# Shaping a minibinder against SecD

The target is the preprotein translocase subunit SecD from unclassified Spartobacteria, possibly a single domain of it.

Target sequence: MTRFVFLICTGLMLFQSHLLAGSKKAPEVTIRLHAQGDKAVGESFVTEVELTNPKQKIFIQKVPVLSERDIKSFYAFPGNDGMIGAYFRLDDHGMNKLYQFTQEEKGRIAVVLINGRIASAIMVQPGNNDGIFFVPGGFLPEEIARLQKKFPVIGKESEFGKKSPAPKKETAQ

Starting minibinder: METNYKEKLSEEEFEKLKKQMREMLKSFKELKELVKDDEPFRKHVEENIKIVEKFLETGIYTPLPNYI

Predicted structure:
């Protein structure tokens, strides 16, 4: 929108500060991968959560394996559960953490949280150290919309952060 | 574990699942082109395409890899 140029006059210099904070309207989104934990190792290291299919309570480790800070981009797709799945491409740090996790914790359950909601529970299998984090379903449309405000979509990276066709510099009227 | 959903589901439920899988397949084929030069990523997507195509042809579904 042409309000990007609201930094255009003397009394409106705060418009430039407002424009520089232009992503403040993007809703916060957190996404976290938590491994299943064992209460016997230490109750202070785990928390209880309830899965829904099947309905059961498990403990998960409080410290996540991955978070939204590890994600470079994503691609959403219609999931096999009638909800939405996603592929996430990780940065190098996230790739290494995920690979190490898949070697150490294979055969255990991991839980994907988005804004504190359990989106998916998946079984850990040995990874290929390729930086691919695949969630086959469980996301809601609003959650995907929040992800789109924070991360580029694979194949649409040039569109990320744009609101309108952006001339390089508009002439003053 | 493979499941024969053509035998397990009602005709209406099976047709609904097939529609969901066709939409998923369309998305995976699109993603395959977007990541064609990223070989590990492309191969992962190709595997998921094969799983969905097998389901659409046979009714037999191996769950999508829930791999990290």
């Amino acid at each position: 929108m042409t309000r990007f140029v609201f930094l255009i006059c003397t009394g409106l210099m705060l418009f430039q500060s407002h424009l520089l904070a232009g992503s403040k309207k993007a809703p916060e989104v957190t996404i976290r991968l938590h491994a299943q934990g064992d209460k016997a190792v230490g109750e202070s290291f785990v928390t209880e959560v309830e899965l829904t299919n099947p309905k059961q309570k498990i403990f998960i480790q409080k410290v996540p394996v991955l978070s939204e800070r590890d994600i470079k981009s994503f691609y959403a797709f219609p999931g096999n559960d009638g909800m939405i799945g996603a592929y996430f491409r990780l940065d190098d740090h996230g790739m290494n953490k995920l690979y190490q996790f898949t070697q150490e914790e294979k055969g255990r359950i991991a839980v994907v949280l988005i804004n504190g909601r359990i989106a998916s529970a998946i079984m850990v299998q040995p990874g290929n150290n390729d930086g691919i984090f695949f969630v086959p379903g469980g996301f809601l449309p609003e959650e995907i919309a929040r992800l789109q405000k924070k991360f580029p979509v694979i194949g649409k990276e040039s569109e990320f952060g744009k609101k309108s066709p952006a001339p390089k510099k508009e002439t003053a009227q | 574990m493979e499941t024969n959903y053509k035998e397990k589901l009602s005709e209406e439920e099976f047709e609904k699942l097939k529609k969901q899988m066709r939409e998923m397949l369309k998305s995976f084929k699109e993603l395959k082109e977007l990541v064609k030069d990223d070989e590990p990523f492309r191969k992962h997507v190709e595997e998921n395409i094969k799983i969905v195509e097998k389901f659409l042809e046979t009714g037999i579904y191996t769950p999508l890899p829930n791999y990290i």

The site consists largely of target strands, which present the aromatic residues Tyr75, Phe77, Tyr87 and Phe134. The binder's first helix lies along target Tyr75 to Asn80, its second helix faces Tyr87 and Ile132, and its C-terminal tail reaches Phe134 and Ile122. All structures and binding effects here are computed estimates that await experimental confirmation.

## The tail and the second helix

Problem 1. Binder Tyr67, in the tail, rests against target Gln125. Is the predicted effect of Tyr67→Met on affinity positive, negative or null?

Solution. Essentially null. Methionine finds no lasting partner, and binder Ile68 loses target Phe133, which suggests that these contacts add little here. The starting design remains the running best.

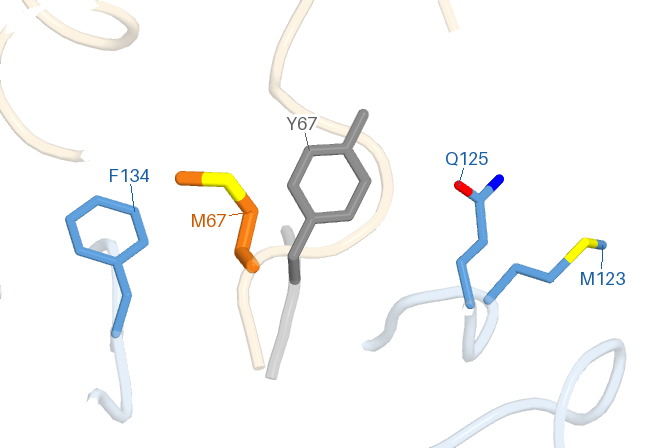
Tyr67→Met, with the old side chain in gray, the new one in orange, and target Met123, Gln125 and Phe134 in blue. Dashes in these pictures mark polar contacts in a single prediction; the text follows the consensus of the predictions, so the two can differ.

Problem 2. Binder His44, in the second helix, hydrogen-bonds to target Tyr87 and lies against that ring, Ile132 and Phe134. Is His44→Arg bad news for predicted binding?

Solution. No, the news is neutral, and the edit is not kept. Arginine leaves Tyr87 and Phe134 but forms a salt bridge with target Asp130 and a hydrogen bond to the backbone of Ile132, which it still touches. The gains plausibly offset the losses.

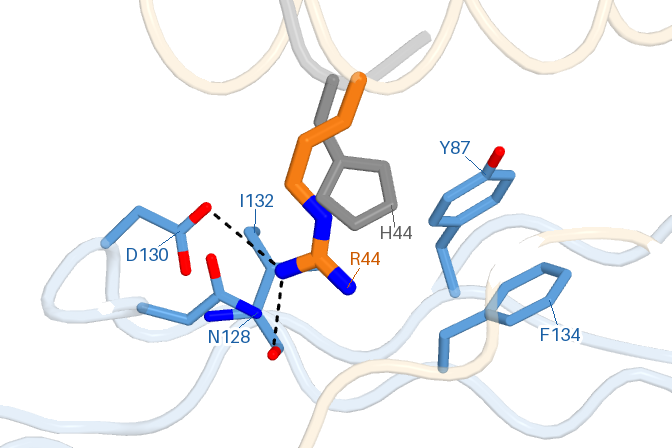
His44→Arg beside target Tyr87, Asp130, Ile132 and Phe134.

## The first helix along target Phe77 to Gly82

Problem 3. Binder Phe28, in the first helix, sits against target Phe77. What is the predicted binding outcome of Phe28→Leu?

Solution. A reduction, so phenylalanine stays. Leucine still reaches Phe77, but binder Met24 loses target Gly79 and Asn80. A broad ring probably fits this aromatic surface better than a smaller, branched side chain.

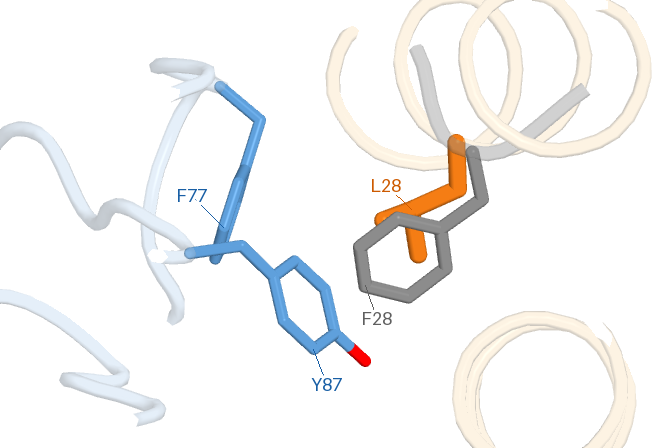
Phe28→Leu with target Phe77 and Tyr87.

Problem 4. Binder Gln20, earlier in that helix, only grazes target Asn80 and Gly82. Is the computed effect of Gln20→His on affinity positive, negative or null?

Solution. Positive, and this candidate becomes the running best. Histidine settles against target Pro78 and Gly82 and hydrogen-bonds to the Gly79 backbone. Elsewhere, binder Ser27 gains a backbone hydrogen bond with target Tyr75 and binder Glu30 a salt bridge with Lys156, while Met24 loses Asn80. Glycines leave the backbone accessible, which may suit a flat, polar ring.

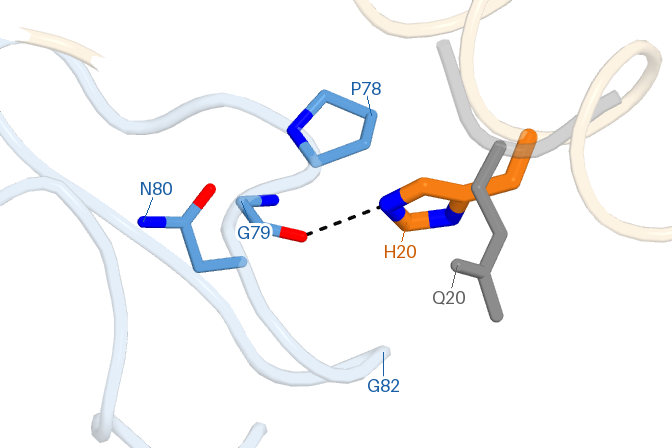
Gln20→His near target Pro78, Gly79, Asn80 and Gly82.

Problem 5. With His20 in place, binder Met24, one turn along, contacts target Pro78 and Gly79. Does Met24→Arg spell trouble for modelled binding?

Solution. No, it makes little difference, and methionine stays. Arginine hydrogen-bonds to target Asn80 and the backbones of Pro78 and Gly79, while binder His20 loses Gly82. The new bonds may only repay the cost of drawing a charged group out of water.

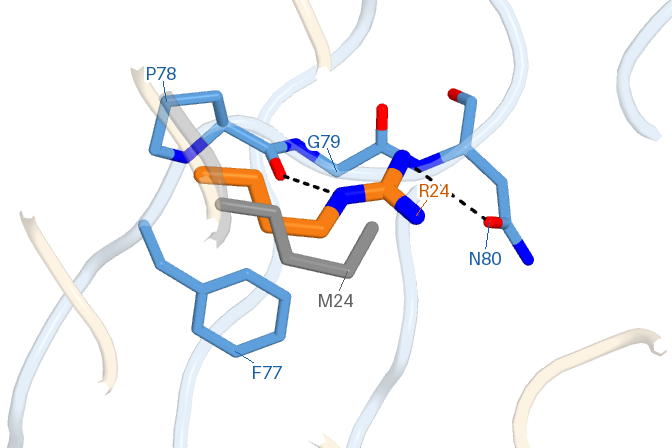
Met24→Arg alongside target Phe77, Pro78, Gly79 and Asn80.

## Around target Tyr87, Tyr75 and Phe134

Problem 6. In the running best, binder His44 hydrogen-bonds to target Tyr87 and touches both it and Phe134. What is the expected binding outcome of His44→Ile?

Solution. A reduction, and the edit is dropped. Isoleucine contacts only target Ile132; binder His20 also loses Gly82, and Glu30 its salt bridge. Since arginine is tolerated in the starting design, this position seems to need a polar interaction, though not necessarily with Tyr87.

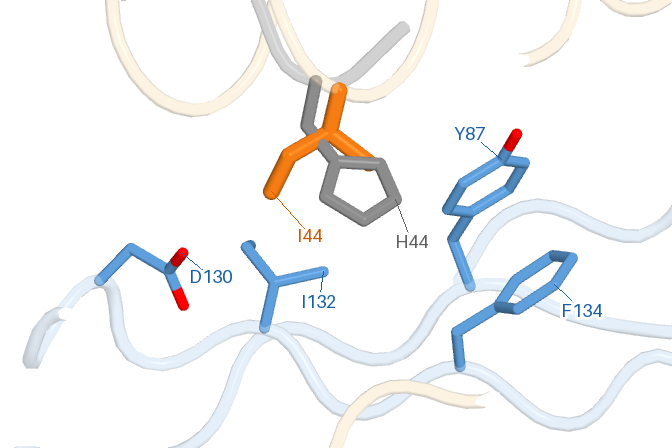
His44→Ile with target Tyr87, Asp130, Ile132 and Phe134.

Problem 7. Binder Phe28 now lies against both Phe77 and Tyr87 of the target. Is the predicted effect of Phe28→Lys on affinity positive, negative or null?

Solution. Strongly negative, so the running best stands. Lysine touches Phe77 and hydrogen-bonds to Tyr87, but binder His44, Val45 and Leu64 lose their packing with target Phe134, Tyr87 and Pro136, respectively. A hydrogen bond probably cannot compensate for removing a ring and partly burying a charge.

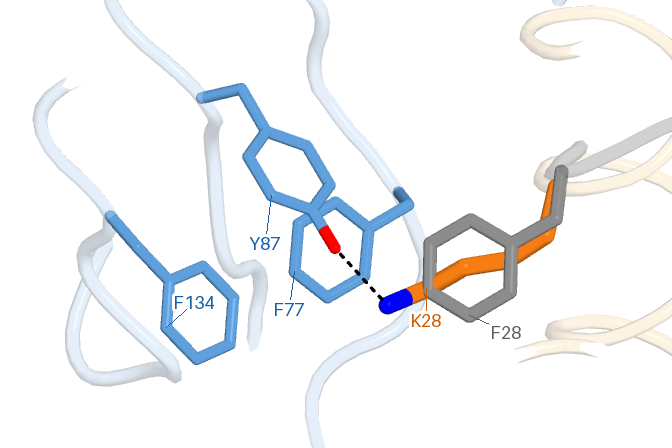
Phe28→Lys near target Phe77, Tyr87 and Phe134.

Problem 8. Binder Glu30, in the first helix, leans on target Tyr75, hydrogen-bonds to it and pairs with Lys156. Is Glu30→Asn bad news for computed binding?

Solution. No, it is neutral, and glutamate is retained. Asparagine keeps only the hydrogen bond to Tyr75. The salt bridge appears dispensable, perhaps because a lysine on a target loop is about as well served by water.

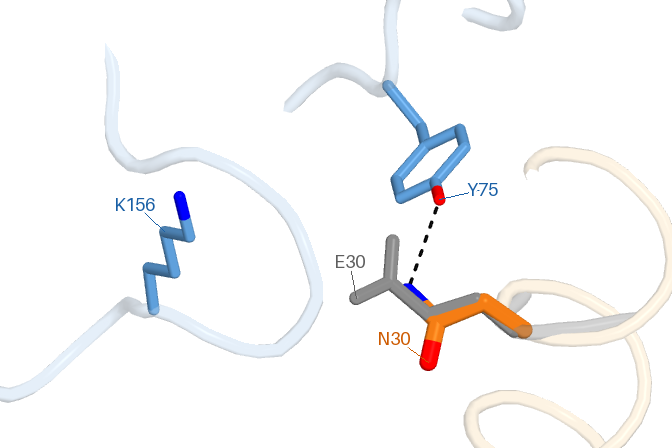
Glu30→Asn beside target Tyr75 and Lys156.

Problem 9. Binder Leu64, in the tail, rests on target Phe134 and Pro136. What does Leu64→Ser do to predicted binding?

Solution. It reduces it, so leucine stays. Serine makes no stable contact with the target, binder Tyr61 loses its hydrogen bond to target Asn80, and the contacts of binder His44 rearrange. Leucine's nonpolar bulk likely anchors this stretch of the tail.

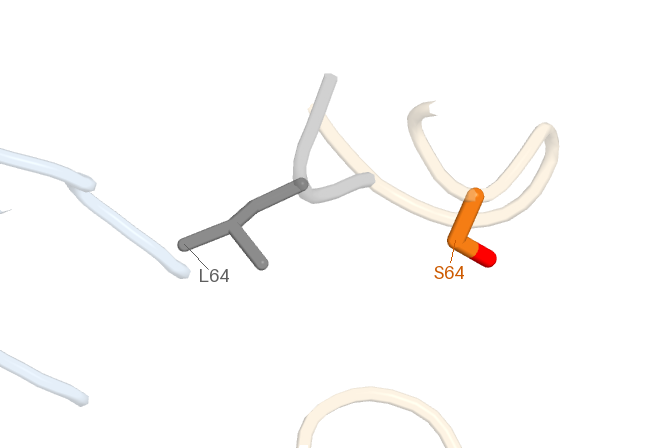
Leu64→Ser, with the old binder laid onto the new pose and no target residue near enough to draw.

Problem 10. Binder Leu31, in the first helix, spans target Tyr75 and Tyr87. Is the modelled effect of Leu31→Glu on affinity positive, negative or null?

Solution. Negative by a wide margin, and the candidate is set aside. Glutamate keeps Tyr75 but loses Tyr87, and the binder shifts on the target. Binder Ser27 and Phe28 make new contacts with Tyr75, while Ser27 leaves Phe77 and Glu30 loses its hydrogen bond. A carboxylate is probably poorly accommodated between these rings.

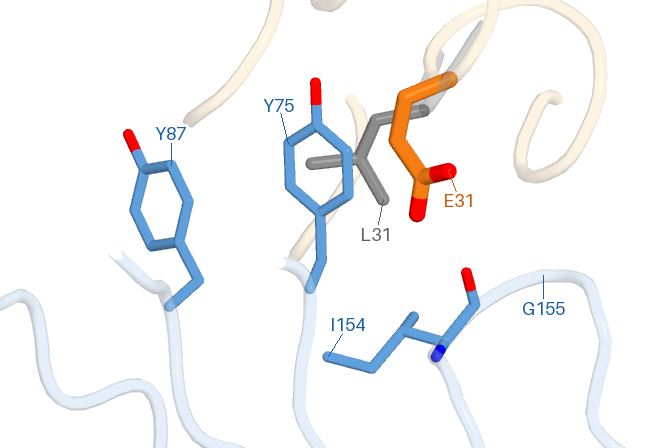
Leu31→Glu with target Tyr75, Tyr87, Ile154 and Gly155.

Problem 11. Leu31→Ala shortens the same binder side chain between target Tyr75 and Tyr87 without adding charge. Is that bad news for predicted binding?

Solution. Yes, binding is expected to suffer, and leucine remains. Alanine reaches only Tyr75, and binder His44 loses its hydrogen bond to Tyr87. The loss is milder than with glutamate, suggesting that size matters here and that charge adds a further penalty.

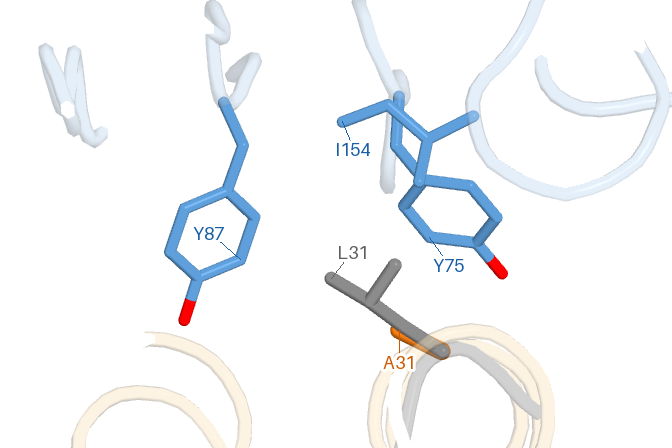
Leu31→Ala near target Tyr75, Tyr87 and Ile154.

Problem 12. Phe28→Glu puts an acid where the binder's ring meets target Phe77 and Tyr87. What is the computed binding outcome?

Solution. A large reduction, leaving the running best unchanged. Glutamate touches Tyr87 and hydrogen-bonds to it but gives up Phe77, which binder Met24 now contacts. Either charge fares very poorly and leucine also falls short, so both nonpolar character and ring shape seem to count.

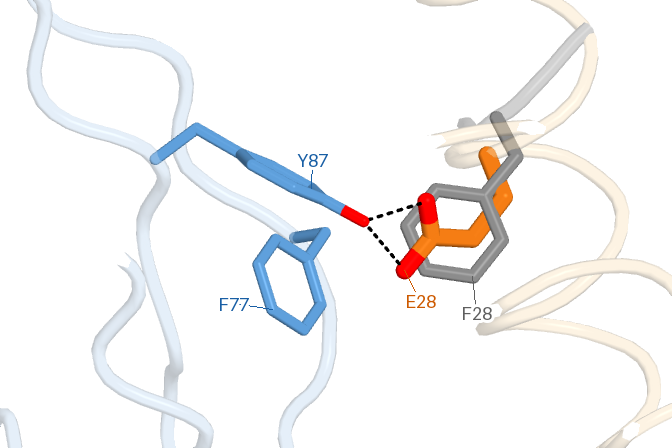
Phe28→Glu beside target Phe77 and Tyr87.

## The tail and second helix near target Ile132

Problem 13. Binder Pro65, in the tail, only brushes target Phe134. Is the predicted effect of Pro65→Lys on affinity positive, negative or null?

Solution. Positive, and Lys65 joins His20 in the running best. Lysine also scarcely meets Phe134, so its own contacts do not explain the gain. Binder Pro40 and Tyr67 now reach target Asn128, and Tyr67 hydrogen-bonds to Asp130, while binder Phe41, His44 and Val45 each lose some packing. Removing proline's backbone constraint may let the tail settle differently.

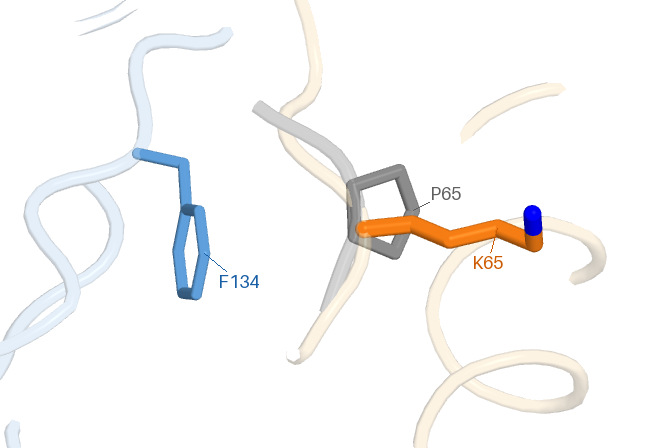
Pro65→Lys with target Phe134.

Problem 14. Binder Phe41, in the second helix, nestles among target Tyr87, Ile132 and Ile154. Does Phe41→Glu spell trouble for modelled binding?

Solution. Yes, predicted binding falls sharply, and the edit is discarded. Glutamate keeps Ile132 and forms a salt bridge with target Arg89, but binder Asp38 loses its own bridge to that arginine. The candidate apparently sacrifices the ring's packing merely to exchange ion pairs.

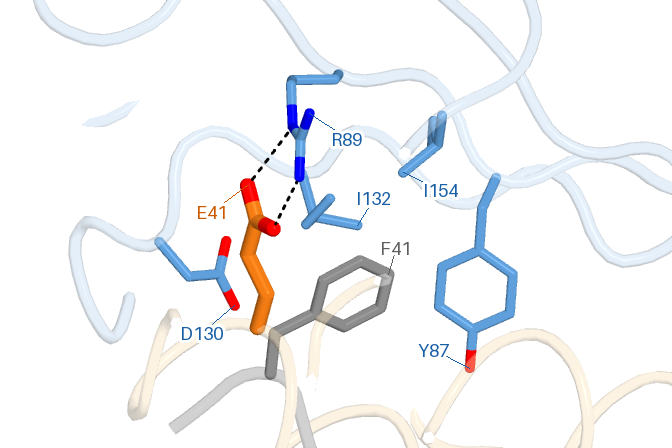
Phe41→Glu among target Tyr87, Arg89, Ile132 and Ile154.

Problem 15. Phe41→Leu places a branched, nonpolar side chain where that binder ring meets target Tyr87, Ile132 and Ile154. What is the predicted binding outcome?

Solution. A large reduction, so phenylalanine stays. Leucine touches the same target residues, so its partners alone do not explain the drop. Elsewhere, some second-helix packing returns, but binder Glu30, Pro40 and Tyr61 lose contacts. As with glutamate, the missing ring may be what seats the helix.

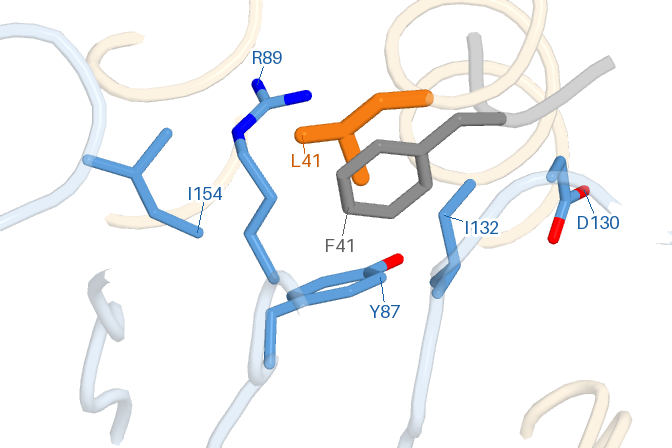
Phe41→Leu among target Tyr87, Arg89, Ile132 and Ile154.

## What SecD wants from a binder

The best design overall carries Gln20→His/Pro65→Lys and is predicted to bind far better than the start.

Final sequence: METNYKEKLSEEEFEKLKKHMREMLKSFKELKELVKDDEPFRKHVEENIKIVEKFLETGIYTPLKNYI

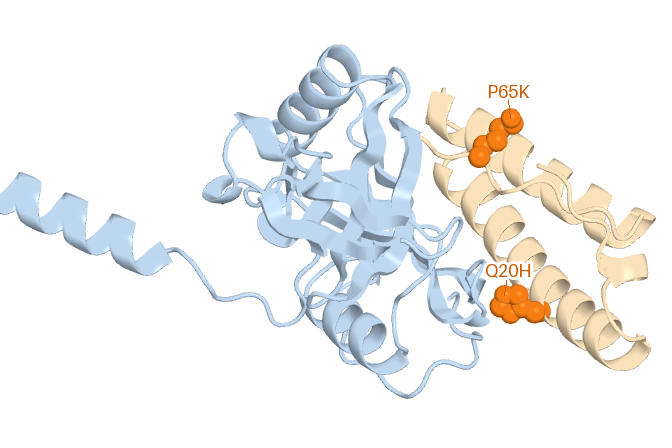
The final complex, with the target in pale blue, the binder in pale orange, and the side chains of binder His20 and Lys65 as orange spheres.

The predictions favor a nonpolar core: phenylalanine at binder positions 28 and 41, facing target Phe77 and the Tyr87/Ile132/Ile154 patch, leucine at 31 between Tyr75 and Tyr87, and leucine at 64 against Phe134. Around that core, they favor histidine at binder position 20 by the target's Gly79 backbone, a hydrogen-bonding side chain such as histidine or arginine at 44, and lysine over proline at 65, probably for an indirect reason. Binder positions 24, 30 and 67 each tolerate the one alternative tried, although Tyr67 is tested only before Lys65 changes its contacts.

The predictions argue against charge at binder position 28, acids at 31 and 41, smaller side chains in the core, and isoleucine at 44. In these candidates, a new hydrogen bond or salt bridge never makes up for losing a core aromatic ring.